Student: The target is a bacterial SpoIIAA-like protein: MMKLMSDLPDDVLGIVAEGKITPADYETVLIPAVDKLLEQNEKIKIIYQLAENFENFDVSAMIDDSKIGMKHLAQWDKVALVSNHRTINTFVKFFSYLMPCEVRVFANDSLLAAKQWIVL

The starting nanobody, numbered sequentially, is: QVQLQESGGGLVQAGGSLRLSCAVSGSLSSLNAMDWYRQAPGKQRELVASLIGGVLTDYADSVKGRFTITRDNAKNTVYLQMNSLKPEDTAVYYCHALKMYGGSPLPMAGYWGQGTQVTVSS

Co-folded model of the target and the binder:
Amino acid sequence: MMKLMSDLPDDVLGIVAEGKITPADYETVLIPAVDKLLEQNEKIKIIYQLAENFENFDVSAMIDDSKIGMKHLAQWDKVALVSNHRTINTFVKFFSYLMPCEVRVFANDSLLAAKQWIVL
Amino acid sequence: QVQLQESGGGLVQAGGSLRLSCAVSGSLSSLNAMDWYRQAPGKQRELVASLIGGVLTDYADSVKGRFTITRDNAKNTVYLQMNSLKPEDTAVYYCHALKMYGGSPLPMAGYWGQGTQVTVSS
């Protein structure tokens, strides 16, 4: 399940991922939210939180890659991962050095620090 | 769509070796990380080995020095070489993959294989 964070600036998307993340979460929550912010912004920032009850990405082959990423690949300005998940945190830290955007990883108890960092 | 199929599990005596294989449908080079997990009865699934970006390896302390993760892009296959096996290594072993959508580190997708049983007898 994905939920949107409230009370964020117009160029910042906040997402909370809980339990299993399904193709429907991408299609009904993430993609529409990204598309909406990009209607009024050239680049956007994201806070992506993996809640303590986050389990995995359920990828039973329902995700269309062209819908998720193809339209807006170069539009990220800043990415904050808020997570205690070891493998995902290591993955993001490793690939952040290859990306053209600023990427930073925060522990789950540091969500406020992530919100402060994303607007700098 | 990515599919993962494990093989090479079975029964082996303590001190023995096995090599698990994970066949990837599609291009292995398009996957950003490949992992092996295991789950013993009544326990949570745990990370065993990780290969991130084809170069960065990480191992659980319990298998370090005994297990080696590798990949062969020409065969679209990831391997787990398991040496000096112990009864506590008995579990179902799962192949797992992570992929970045659209070249962004977020959002991510994860793919799981069906699992292969490894049983180590004393």

All structures and binding effects here come from computation, not measurement.

What happens with G53S and M100L in the binder?

Tutor: G53 in CDR2 grazes target F94 and F95, while M100 in CDR3 rests against target F91 and F95. Predicted binding is weaker, so the start remains the working design. No reliable pose emerges to explain why.

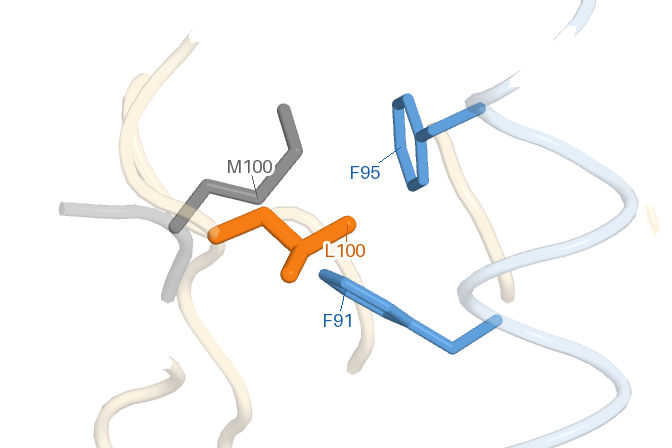
M100L beside target F91 and F95, with the old side chain gray, the new one orange and target residues blue. In every panel, a dashed line is a polar contact in that particular model; the text goes by what most predictions agree on, which may be fewer bonds.

Student: What about G102R and G110D, both in CDR3?

Tutor: G102 has no steady partner, and G110 brushes target F57. Predicted binding is essentially unchanged, and neither replacement is kept. R102 skims target G69 and M70, while D110 meets target N56 and F57, hydrogen-bonding to the latter's backbone. Added contacts need not add up to a gain.

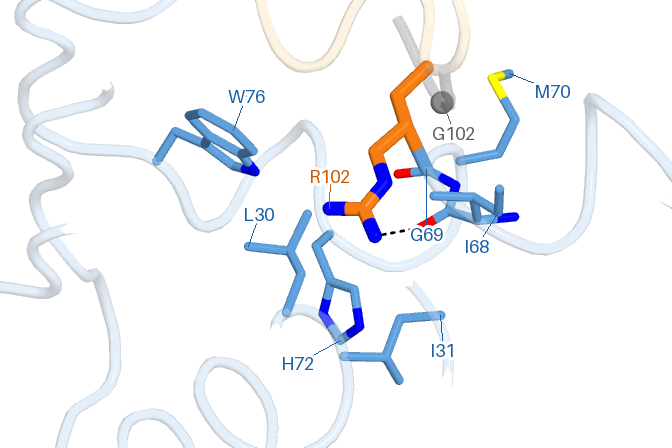
G102R near target I68, G69 and M70.

Student: And G53W with G110S?

Tutor: These glycines lightly touch target F94 and F95, and target F57, respectively. The step is a predicted loss and is dropped. Tryptophan may crowd position 53, but the pose is too uncertain to tell.

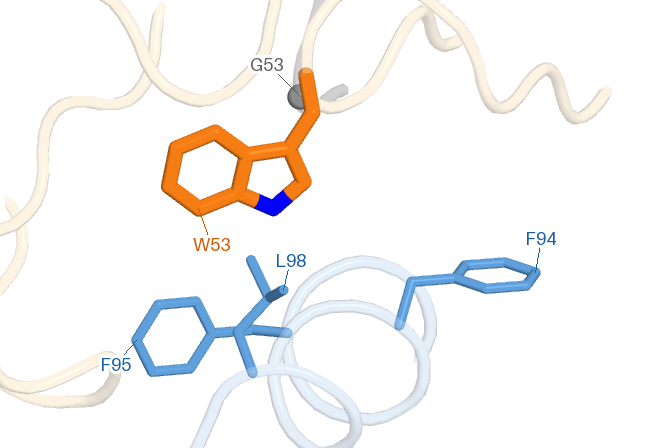
G53W near target F94, F95 and L98.

Student: How do L98W and L106M fare?

Tutor: In CDR3, L98 lies against target F91, and L106 against target Y48 and V79. Predicted binding weakens, so both leucines stay. There is no dependable pose; since both replacements are hydrophobic, shape may be the problem.

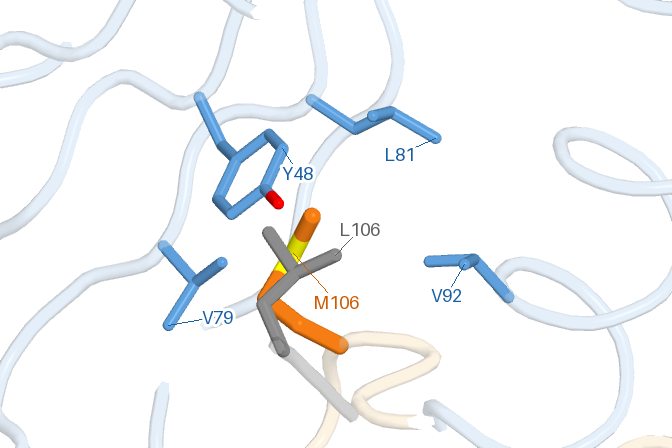
L106M near target Y48, V79, L81 and V92.

Student: Suppose we combine I52T, L106S and Y111N?

Tutor: I52 in CDR2 touches target T90, F91 and F94, L106 touches target Y48 and V79, and Y111 in CDR3 has no steady partner. A large predicted loss rules this out. No pose is trustworthy, but smaller polar residues at 52 and 106 would plausibly give up hydrophobic packing.

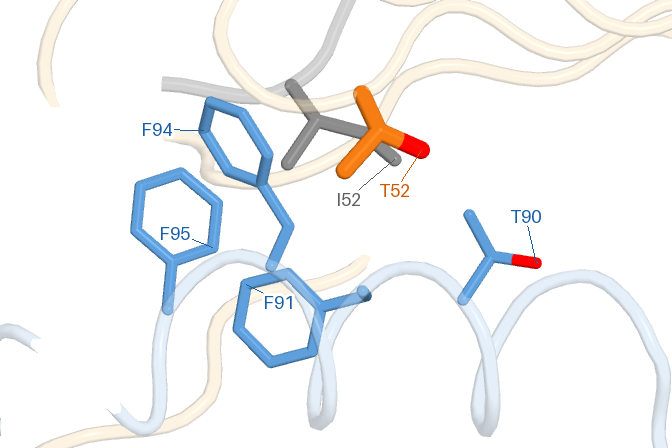
I52T near target T90, F91, F94 and F95.

Student: What do D58S and G102A do?

Tutor: Binder D58 in CDR2 forms a salt bridge with target R86, while G102 has no regular contact. Binding is predicted to be weaker, and the working design stands. Serine cannot supply that charge pair, a possible cause that the uncertain pose cannot confirm.

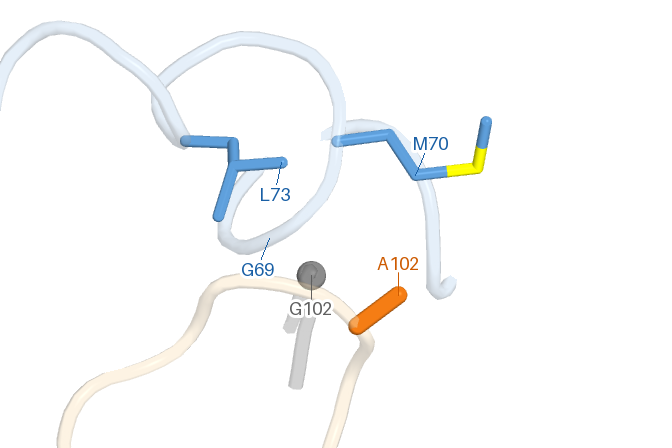
G102A near target G69, M70 and L73.

Student: What of D35S, G110R and Y111G?

Tutor: D35 in CDR1 grazes target T87, G110 grazes target F57, and Y111 holds nothing steadily. This gives a predicted loss and is set aside. Without a credible pose, the cause stays open.

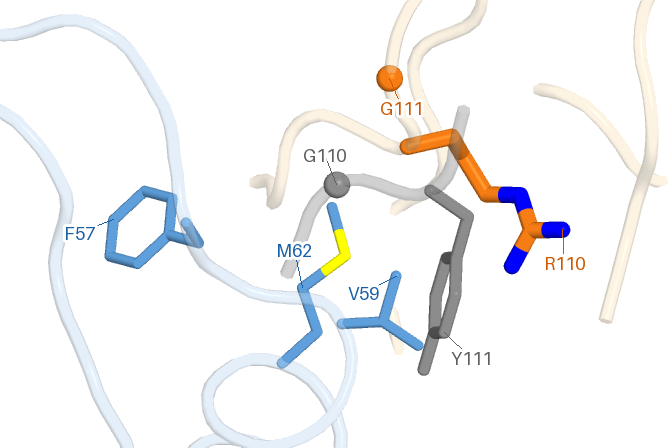
G110R and Y111G near target F57, V59 and M62.

Student: And the aromatic replacements I52W and G110Y?

Tutor: I52 sits against target T90, F91 and F94, with G110 just reaching target F57. Predicted binding is much weaker, so neither stays. The rings may be too bulky, though no reliable pose shows it.

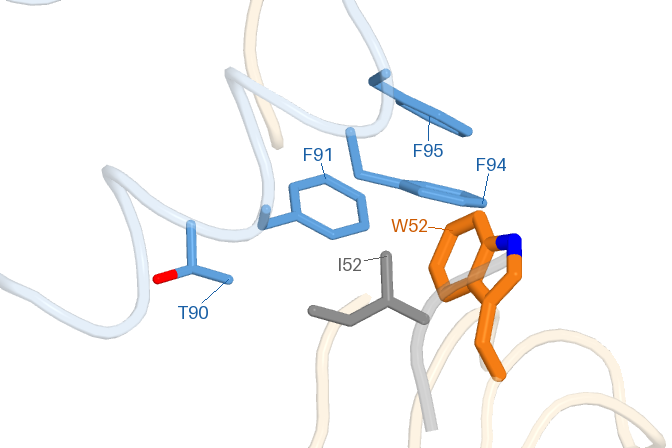
I52W near target T90, F91, F94 and F95.

Student: How about L98D with S104D?

Tutor: Binder L98 contacts target F91, and S104 in CDR3 contacts target W76. The predicted loss is large, and both are discarded. The pose is unresolved, but burying carboxylates against aromatic rings would probably cost hydration with little in return.

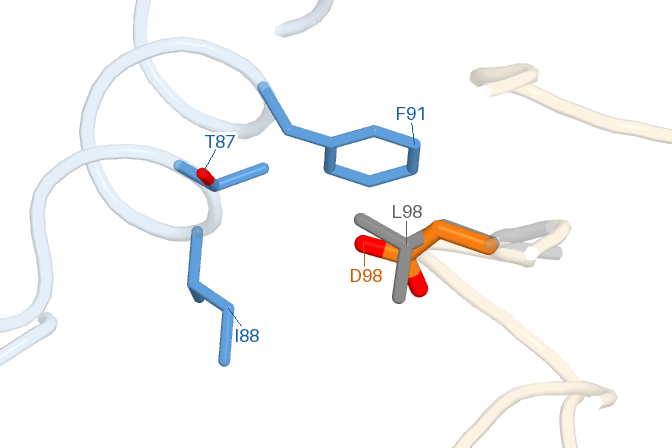
L98D near target T87, I88 and F91.

Student: What comes of G103L, P107F and M108I in CDR3?

Tutor: G103 brushes target L73 and M99, and P107 leans on target Y26. M108 touches target F57 and I88, and its backbone hydrogen-bonds to target Y26. Together they bring a predicted gain and enter the working design.

L103 skims target L98, M99 and P100, F107 reaches target Y26, L30 and I68, and I108 meets target F57 and F91. The backbone bond to target Y26 now comes from binder L106. Fuller hydrophobic packing is a likely reason, though no replacement can take sole credit.

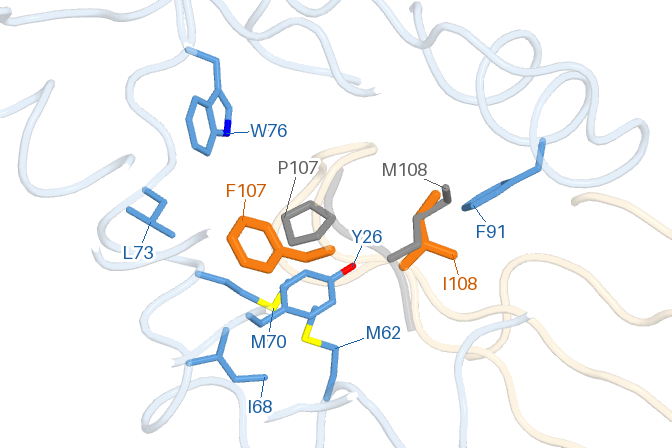
P107F and M108I near target Y26, I68, L73, W76 and F91.

Student: From there, what about D58E and A109S?

Tutor: Binder D58 pairs with target R86, and A109 in CDR3 grazes target F57 and A61. Predicted binding is stronger, so both carry forward. E58 keeps the salt bridge and reaches target T90. S109 hydrogen-bonds to target D58 and the backbone of target V59 and S60.

Binder Y37 and G110 also gain hydrogen bonds, to target T87 and N56 respectively, although F107 loses target I68. The added polar contacts may explain the gain, with the serine hydroxyl suiting an exposed loop backbone.

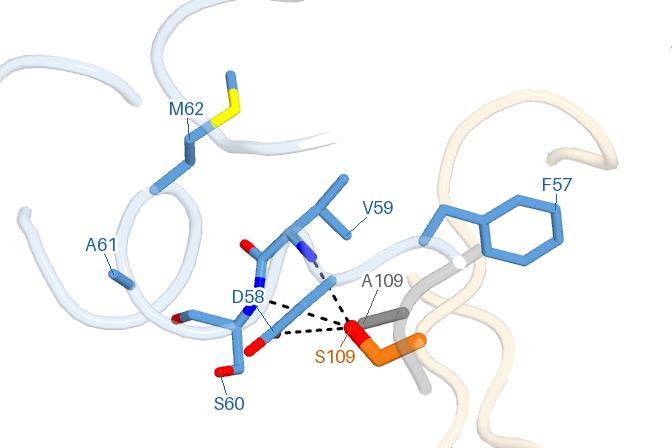
A109S near target D58, V59 and S60.

Student: And L31I with K99E?

Tutor: Neither L31 in CDR1 nor K99 in CDR3 has a steady target contact. The result is a predicted gain, and both join the working design. Binder I31 takes over target F91 and F95 from binder N32, while M100 trades target F95 for V92. Isoleucine plausibly suits those rings better than asparagine. E99 only brushes target F91, so contacts say little about its role.

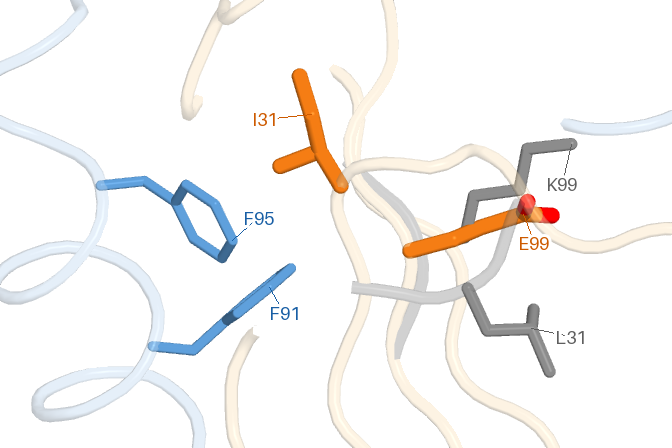
L31I and K99E near target F91 and F95.

Student: What if we make E58D, E99K and G110E?

Tutor: Binder E58 by now only grazes target R86 and T90, and E99 grazes target F91. G110 uses its backbone to hydrogen-bond with target N56 and F57. Predicted binding becomes much weaker, so the working design holds.

Binder D58 forms the salt bridge, K99 has no steady partner, and E110 touches target N56 and bonds to the F57 backbone. Binder I31 yields the aromatic patch to N32 again, which may outweigh the recovered bridge.

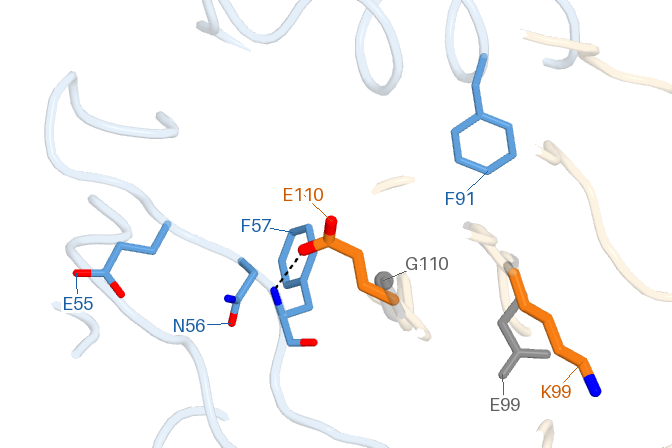
G110E and E99K near target E55, N56, F57 and F91.

Student: How do I52L and G53I turn out?

Tutor: I52 rests on target T90, F91 and F94, with G53 lightly touching target F94 and F95. This pair is a predicted loss and is not retained. L52 trades target T90 for F95, I53 also meets F95, and binder V55 loses target F94. The new shapes may unsettle CDR2's fit.

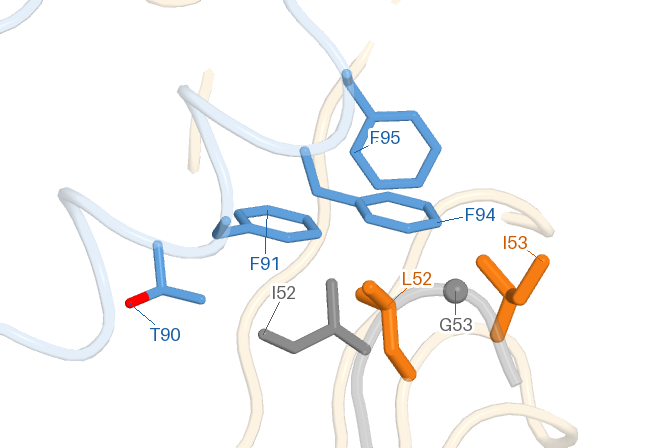
I52L and G53I near target T90, F91, F94 and F95.

Student: What about E99K with G102L?

Tutor: E99 brushes target F91, and G102 now brushes target L73. A large predicted loss follows, and both are dropped. K99 still grazes target F91, and L102 meets target L98. However, binder Y37 loses its bond to target T87, binder L98 loses target I88, and M100 loses target V92. Both steps restoring K99 fare badly, hinting that glutamate helps, though neither isolates it.

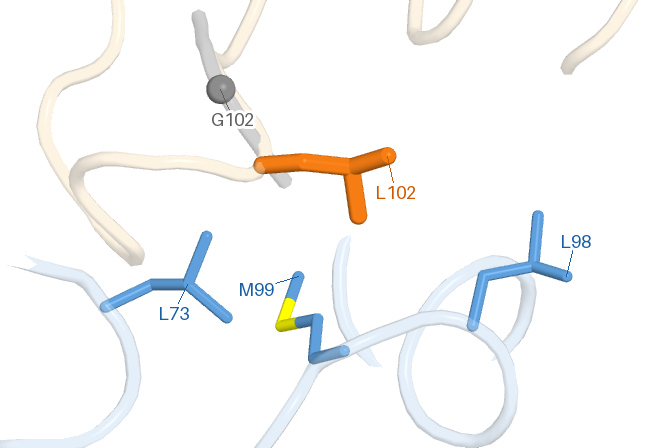
G102L near target L73, L98 and M99.

Student: And G53P with L98I?

Tutor: G53 skims target F94 and F95, while binder L98 lies against target T87, I88 and F91. Binding is predicted to be far weaker, so neither is adopted. I98 keeps those partners, but P53 has no steady contact, and binder I52 and L56 both lose target F94. Proline's constrained backbone may distort CDR2.

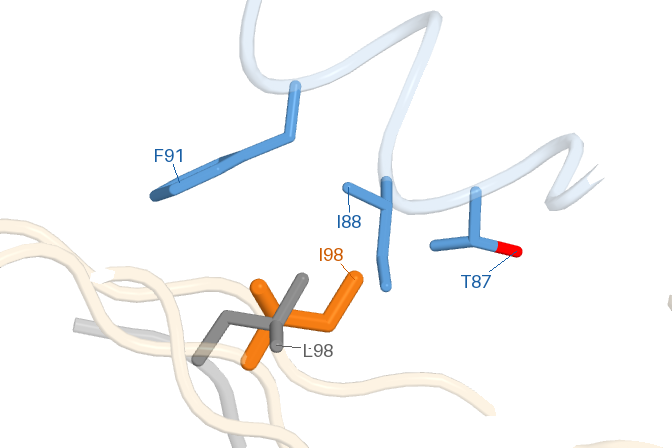
L98I near target T87, I88 and F91.

Student: Which design is best overall?

Tutor: The working design, carrying L31I, D58E, K99E, G103L, P107F, M108I and A109S. Its predicted binding is much stronger than the start's, with moderate confidence in the interface: QVQLQESGGGLVQAGGSLRLSCAVSGSLSSINAMDWYRQAPGKQRELVASLIGGVLTEYADSVKGRFTITRDNAKNTVYLQMNSLKPEDTAVYYCHALEMYGLSPLFISGYWGQGTQVTVSS

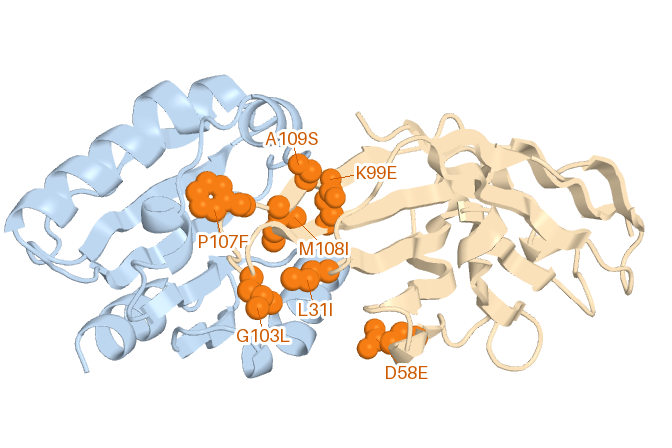
The final complex, with the target pale blue, the binder pale orange and side chains that differ from the start as orange spheres.

Student: What does this target want from a binder?

Tutor: The predictions favor hydrophobic cover for the target helix bearing F91, F94 and F95, supplied by binder I31, I52, V55, L56, L98, M100 and I108. They also favor leucine at binder 106, against target I46, Y48 and W76, and an aromatic at 107, against target Y26, L30 and I68.

Polar contacts complete the fit: binder S109 and the G110 backbone bond to the target stretch from N56 to S60, and binder Y37 bonds to target T87. Glutamates at binder 58 and 99 accompany predicted gains, though their contacts are slight.

The predictions favor keeping glycine at binder 53, where every replacement accompanies a loss, and show no benefit from replacing G102 or G110. They disfavor polar or oversized residues at binder 52 and 98, and even close hydrophobic substitutes there appear only in losses. Every step combines replacements, so these single-position preferences remain inferences.